How does a small protein grip a surface that offers so few polar side chains? The site considered here, on bacterial 2,3,4,5-tetrahydropyridine-2,6-dicarboxylate N-acetyltransferase, is rich in greasy leucines and methionines, and in glycines and alanines that leave the backbone exposed.

The target sequence is MPIYQLDGVSPDIAEDSWVAPDANVIGNVRIEEGASVWFGCTIRGDNETIVIGKGSNVQENTVMHTDPGCPLTIGEGCTIGHKAMLHGCTIGENSLIGMGATVLNGAKIGKNCLIGAGALVTEGKVIPDGSLVMGAPGKVVRTLDEAAINGLRGSALHYQQNMRRFRAGLVAL

Our starting design, an 80-residue minibinder with four helices, is SFVNYDDLPPEEQRELYHEQIAMVALHMREFMGRDAFYAWLKADGYNPSRDEEDMVRAFIQLLKFSPEEVEGALAAYRRR

Backbone model:
């Protein structure tokens, strides 16, 4: 597994989490219980702390990095879709970042948010809890009700089950 | 580096908006898995058939998009 210590700082990876065999995880990164990091991801913790919260999934080819003063925190039960670009941002619990979305330094995504595919959340932007965001630049187009918020939980739960399947059954040939 | 959507002609903005709605539905179906997505829509009273387009419609309605937005998004879905 390409998991790296940098300058004496090692990733802190929970025993009951899962990191795909080809994902790169470097330095100051904390991966909490039930979380998963999928194939081709690069998570470079050579600046501020990167936290992947409990039960969150970081899907294929996602890039995560930080600048000084801009730590990256993913809350509990988040879904980070394929090829996301996350840079020095905060993502509240139970939020979903659509595939190919970009979230830049200092942006604060509230809890229970749905960020649409390819959306661009610019630096320092504050997205209120329960927002549906679409476009580049990203704009709040709807407020999610409880039913939609429960759907976001379903996404995270599906990936928690799927990572256990991969953790138990994936065999290199 | 990114295309600013606000700079596109109005017709293109409308088309892209509909495509984005359709993609949100497809992402949720994929991320939840087909069976859980279906069960969730039924539990919230939308009662789709197991036809994928019918589930996509129910999801877009769950997000409270207007009938016009629903039809625009479904047209975008069909073109994929």
């Amino acid at each position: 597994m390409p998991i790296y210590q940098l300058d004496g700082v090692s990733p802190d990876i929970a025993e009951d989490s899962w990191v795909a065999p080809d994902a790169n995880v470097i330095g100051n990164v904390r991966i909490e219980e039930g979380a998963s990091v999928w194939f081709g991801c690069t998570i470079r913790g050579d600046n501020e702390t990167i936290v992947i919260g409990k039960g969150s999934n970081v899907q294929e080819n996602t890039v995560m990095h930080t600048d000084p003063g801009c730590p990256l925190t993913i809350g509990e039960g988040c879904t980070i879709g394929h090829k996301a670009m996350l840079h020095g941002c905060t993502i509240g619990e139970n939020s979903l970042i659509g595939m190919g979305a970009t979230v830049l330094n200092g942006a604060k995504i509230g809890k229970n948010c749905l960020i649409g595919a390819g959306a661009l959340v610019t630096e320092g932007k504050v997205i209120p809890d329960g927002s549906l965001v679409m476009g580049a630049p990203g704009k709040v187009v709807r407020t999610l009700d409880e039913a939609a918020i429960n759907g976001l939980r379903g996404s995270a739960l599906h990936y928690q089950q799927n990572m256990r399947r991969f953790r138990a059954g994936l065999v290199a040939l | 580096s990114f295309v600013n959507y606000d700079d596109l002609p109005p017709e293109e903005q409308r088309e892209l908006y509909h495509e984005q709605i359709a993609m949100v539905a497809l992402h949720m179906r994929e991320f939840m898995g087909r069976d859980a997505f279906y069960a969730w829509l039924k539990a919230d009273g939308y009662n789709p058939s197991r036809d994928e387009e019918d589930m996509v419609r129910a999801f877009i309605q769950l997000l409270k998009f207007s009938p016009e937005e629903v039809e625009g998004a479904l047209a975008a879905y069909r073109r994929r």

All structures and binding outcomes here come from computation, with nothing measured. Each step makes one edit to the baseline, meaning the best design so far.

## Position 40

Is the Trp40Tyr variant likely to gain or lose affinity? It is predicted to gain. On the binder's second helix, tryptophan hydrogen-bonds to the backbone of target Ala147 and rests against that residue and Gly151. Tyrosine keeps all of this and also reaches target Asn150, so the slimmer ring may fit this target helix better. Tyr40 joins the baseline.

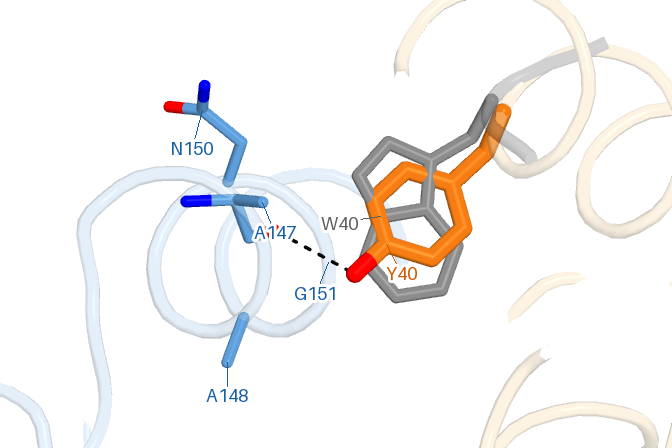
Trp40Tyr is shown with the old side chain in gray, the new in orange, and target Ala147, Ala148, Asn150 and Gly151 in blue. Here and below, any dashes link polar atoms that lie close in one sampled model; the description keeps to bonds found in a majority of the models.

## Position 30

Consider Glu30Asp: does it raise, lower or preserve binding? In the prediction, it preserves it. Glutamate on the binder's first helix hydrogen-bonds to target His82, whereas the shorter aspartate makes no lasting contact. That bond appears dispensable, but with nothing gained overall, we keep Glu30.

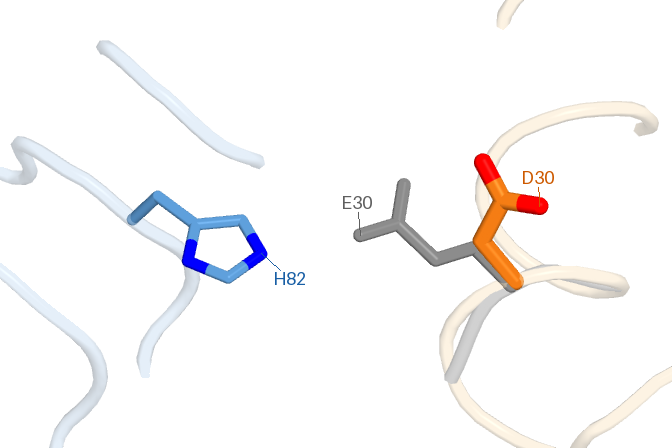
Glu30Asp is shown beside target His82.

## Position 39

What would you predict for target engagement after Ala39Glu? Probably no change. Neither alanine nor glutamate at this spot on the binder's second helix holds a contact with the target, so the new charge presumably has little to act on. The baseline stands.

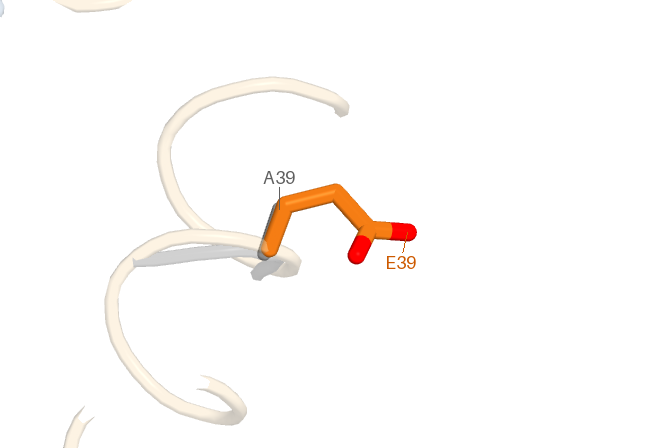
Ala39Glu is shown with no target residue near enough to draw.

## Position 28

How does Met28Thr affect the thermodynamic favourability of binding? It is predicted to fall sharply. From the binder's first helix, Met28 lies against target Gly151. The threonine variant yields no reliable bound structure, so we can only infer that a short, branched side chain cannot fill the space methionine occupies. Met28 stays.

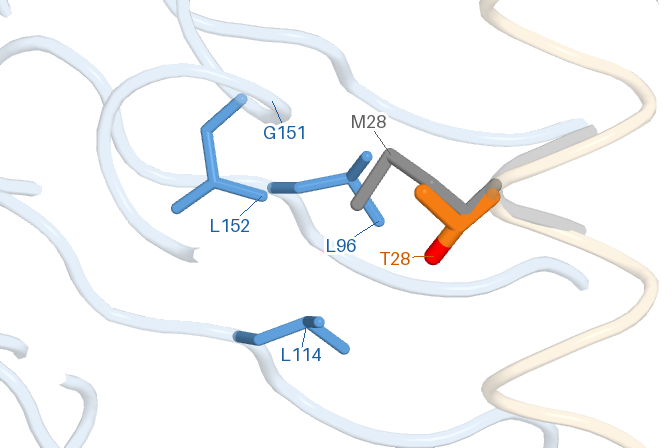
Met28Thr is shown among target Leu96, Leu114, Gly151 and Leu152.

## Position 63

Would you agree that Leu63Glu makes a better binder than the baseline? The prediction disagrees: it binds far worse. Leu63, on the binder's third helix, only grazes target Leu132, Arg142, Leu144 and Ala148, yet with glutamate the binder cannot be placed with confidence. Such light contacts hardly explain the loss. Perhaps a charge is costly in these largely nonpolar surroundings, or leucine supports the binder's own fold. We keep Leu63.

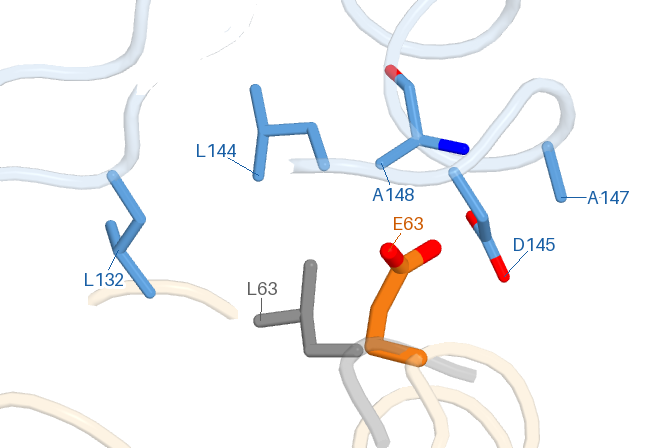
Leu63Glu is shown with target Leu132, Leu144, Asp145, Ala147 and Ala148.

## Position 32

Should we expect Met32Ser to gain or lose affinity? It is likely to lose a great deal. Met32, on the binder's first helix, lies along target Gly151, Gly154 and Ser155, while its backbone hydrogen-bonds to target His158. No trustworthy complex emerges with serine, which is probably too small and polar to cover this shallow stretch. The edit is dropped.

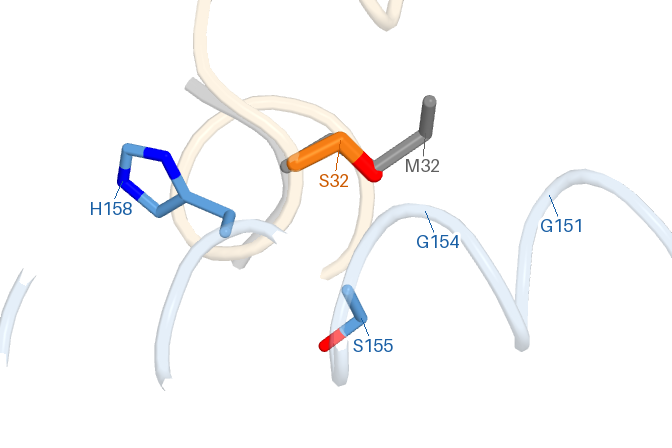
Met32Ser is shown against target Gly151, Gly154, Ser155 and His158.

## Position 31

Take Phe31Ala: is binding raised, lowered or preserved? Computed binding is roughly preserved. The ring extends from the binder's first helix to target Gln59, Thr79, Gly81, Leu96 and Tyr159. Alanine merely brushes the surface, although binder His27 picks up target Gly98. A residue can evidently touch a broad area without being essential. The baseline retains Phe31.

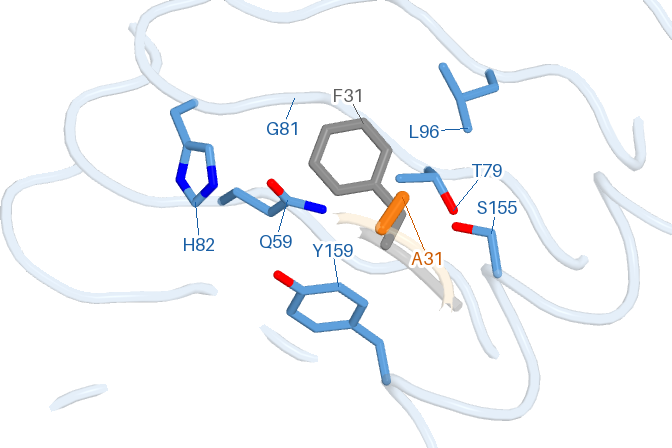
Phe31Ala is shown with target Gln59, Thr79, Gly81, His82, Leu96, Ser155 and Tyr159.

## Position 62

What does Leu62Tyr mean for target engagement? Probably much weaker engagement. Leucine on the binder's third helix meets target Ala147 and Ala148. Tyrosine keeps both and adds a hydrogen bond to the Ala147 backbone, but binder Met32 loses target Gly151 and binder Tyr40 loses target Asn150. The larger ring may crowd its neighbours at a cost the new bond cannot repay. Leu62 remains.

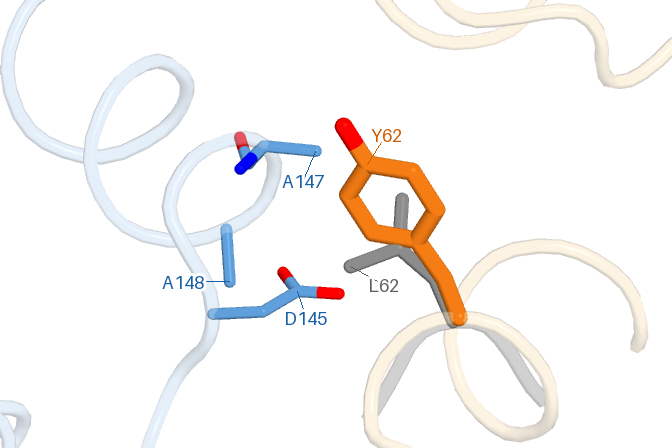
Leu62Tyr is shown beside target Asp145, Ala147 and Ala148.

## Position 32 again

Does binding become more or less favourable with Met32Thr? Far less, according to the prediction. Threonine keeps the backbone hydrogen bond to target His158 and the contact with Gly154, but gives up Gly151 and Ser155. Together with the serine result, this suggests that methionine's long nonpolar side chain matters and that the backbone bond alone is insufficient. We keep Met32.

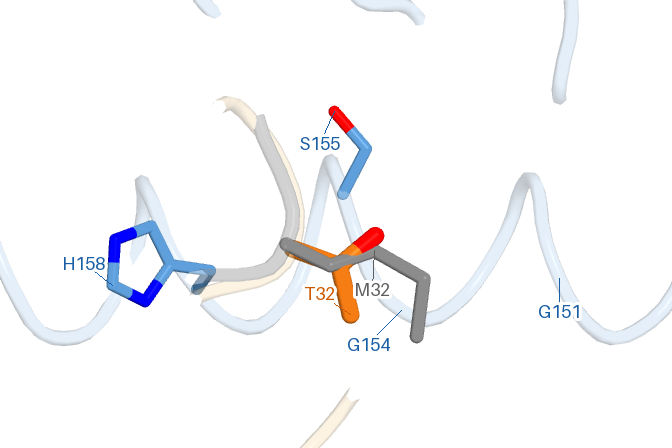
Met32Thr is shown with target Gly151, Gly154, Ser155 and His158.

## Position 5

Suppose someone claims that Tyr5Arg improves on the baseline: do you agree? You should disagree, as it is predicted to bind worse. In the binder's opening loop, Tyr5 sits against target Gly135 and Ala136 and makes a backbone-to-backbone hydrogen bond with the latter. Arginine holds no stable contact. Binder Asn4 takes over the bond, but Phe2 loses target Leu120 and Asp6 loses its salt bridge to target Lys139. The ring seems to position the whole loop, and it stays.

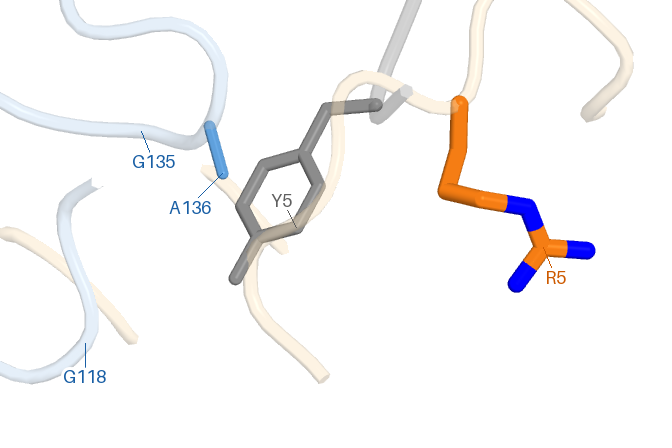
Tyr5Arg is shown near target Gly118, Gly135 and Ala136.

## Position 27

Is His27Asp likely to gain or lose affinity? It is likely to gain. Histidine on the binder's first helix touches target Met99 and Ala117. Aspartate lets go of Ala117, stays against Met99 and hydrogen-bonds to its backbone. Meanwhile, binder Val24 gains target Met134, and binder Met28 gains target Leu114 and Leu152. The benefit may come from the new bond, a closer seating of the helix, or both. Asp27 joins Tyr40 in the baseline.

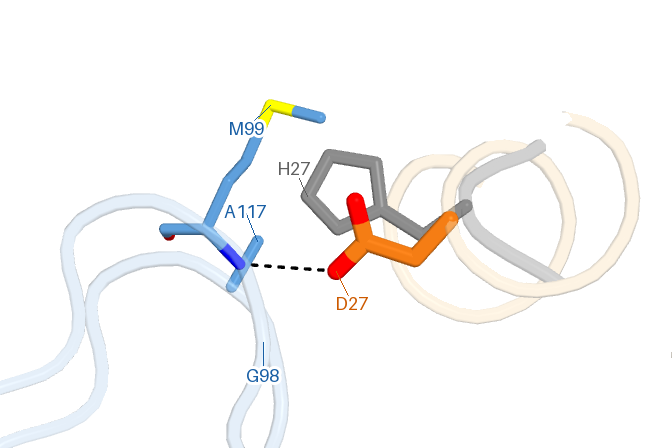
His27Asp is shown with target Gly98, Met99 and Ala117.

## Position 27 again

Now consider Asp27Asn: does it raise, lower or preserve binding? It preserves modelled binding. Asparagine is similar in size, touches target Met99 and likewise bonds to its backbone. Shape and hydrogen bonding therefore seem to matter more here than negative charge. We carry Asp27 forward.

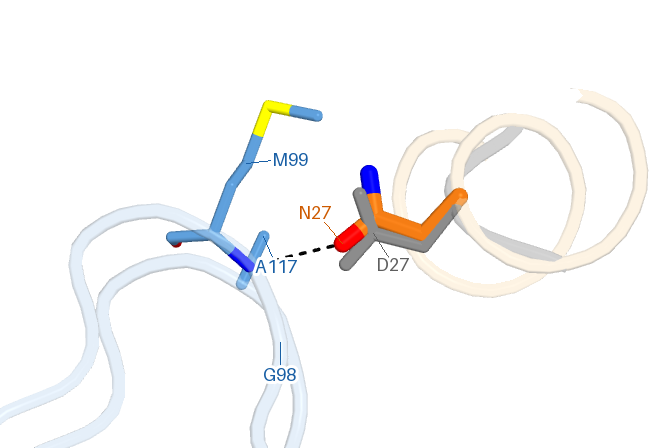
Asp27Asn is shown beside target Gly98, Met99 and Ala117.

## Position 21

What consequence would you expect Ile21Tyr to have for engagement? Probably little or none. Either side chain reaches from the binder's first helix to target Met134. Elsewhere, binder Gln20 gains a hydrogen bond to the backbone of target Ala117, while other contacts come and go, including the loss of target Leu114 by binder Met28. These shifts may cancel out, and Ile21 stays.

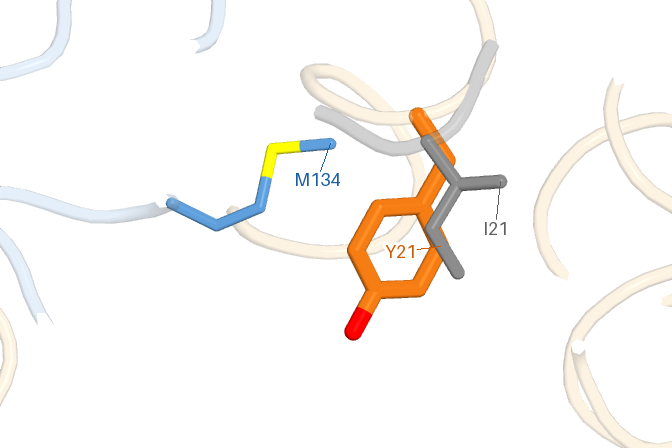
Ile21Tyr is shown against target Met134.

## Position 20

How is the favourability of binding affected by Gln20Ser? It is computed to be essentially unaffected. Serine, like glutamine, touches target Met134 from the binder's first helix, so the longer amide side chain appears unnecessary. The baseline is unchanged.

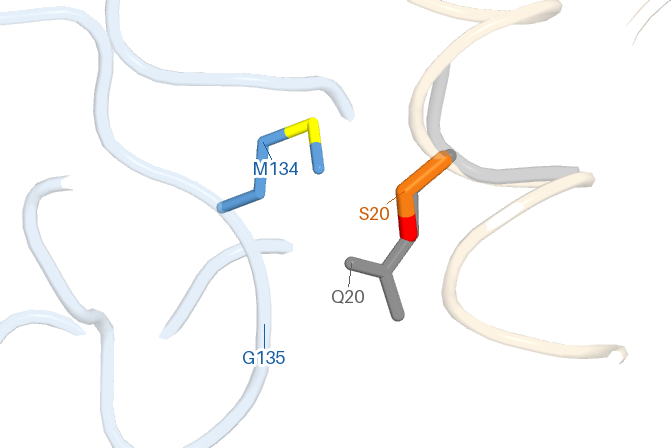
Gln20Ser is shown with target Met134 and Gly135.

## Position 21 again

Would you accept the claim that Ile21Val binds better than the baseline? The prediction rates them about equal. Valine is a carbon smaller but still meets target Met134. With tyrosine also tolerated, this binder position seems forgiving about size. We keep Ile21.

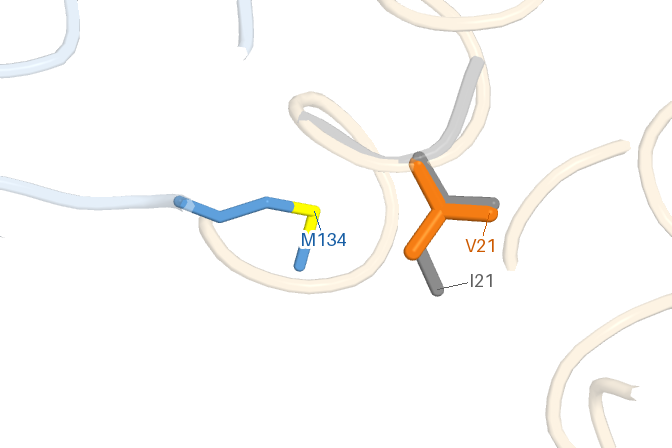
Ile21Val is shown beside target Met134.

## What does this target want?

The best design combines Trp40Tyr and His27Asp. It is predicted to bind far better than the starting design, and its interface is modelled with confidence.

Its sequence is SFVNYDDLPPEEQRELYHEQIAMVALDMREFMGRDAFYAYLKADGYNPSRDEEDMVRAFIQLLKFSPEEVEGALAAYRRR

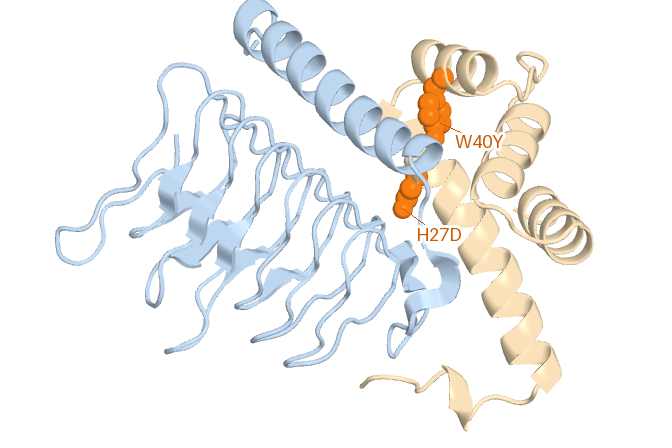
The final complex is shown with the target in pale blue, the binder in pale orange and the side chains that differ from the start as orange spheres.

The predictions favour well-fitted side chains that hydrogen-bond to the target's backbone: aspartate or asparagine at binder position 27, facing Met99, and tyrosine at 40, facing Ala147. They also favour methionines at binder positions 28 and 32 against the target helix around Gly151, leucines at 62 and 63, and tyrosine at 5 beside the target's Gly135 and Ala136. Binder positions 20, 21, 30, 31 and 39 tolerate the individual edits tried. The salt bridges from binder Asp6, Lys64 and Glu69 persist, though no step tests them directly.

What should we avoid? The predictions disfavour short polar side chains at binder positions 28 and 32, a bulky ring at 62, an acid at 63 and arginine at 5. They favour a new hydrogen bond when the nonpolar contacts around it stay well seated.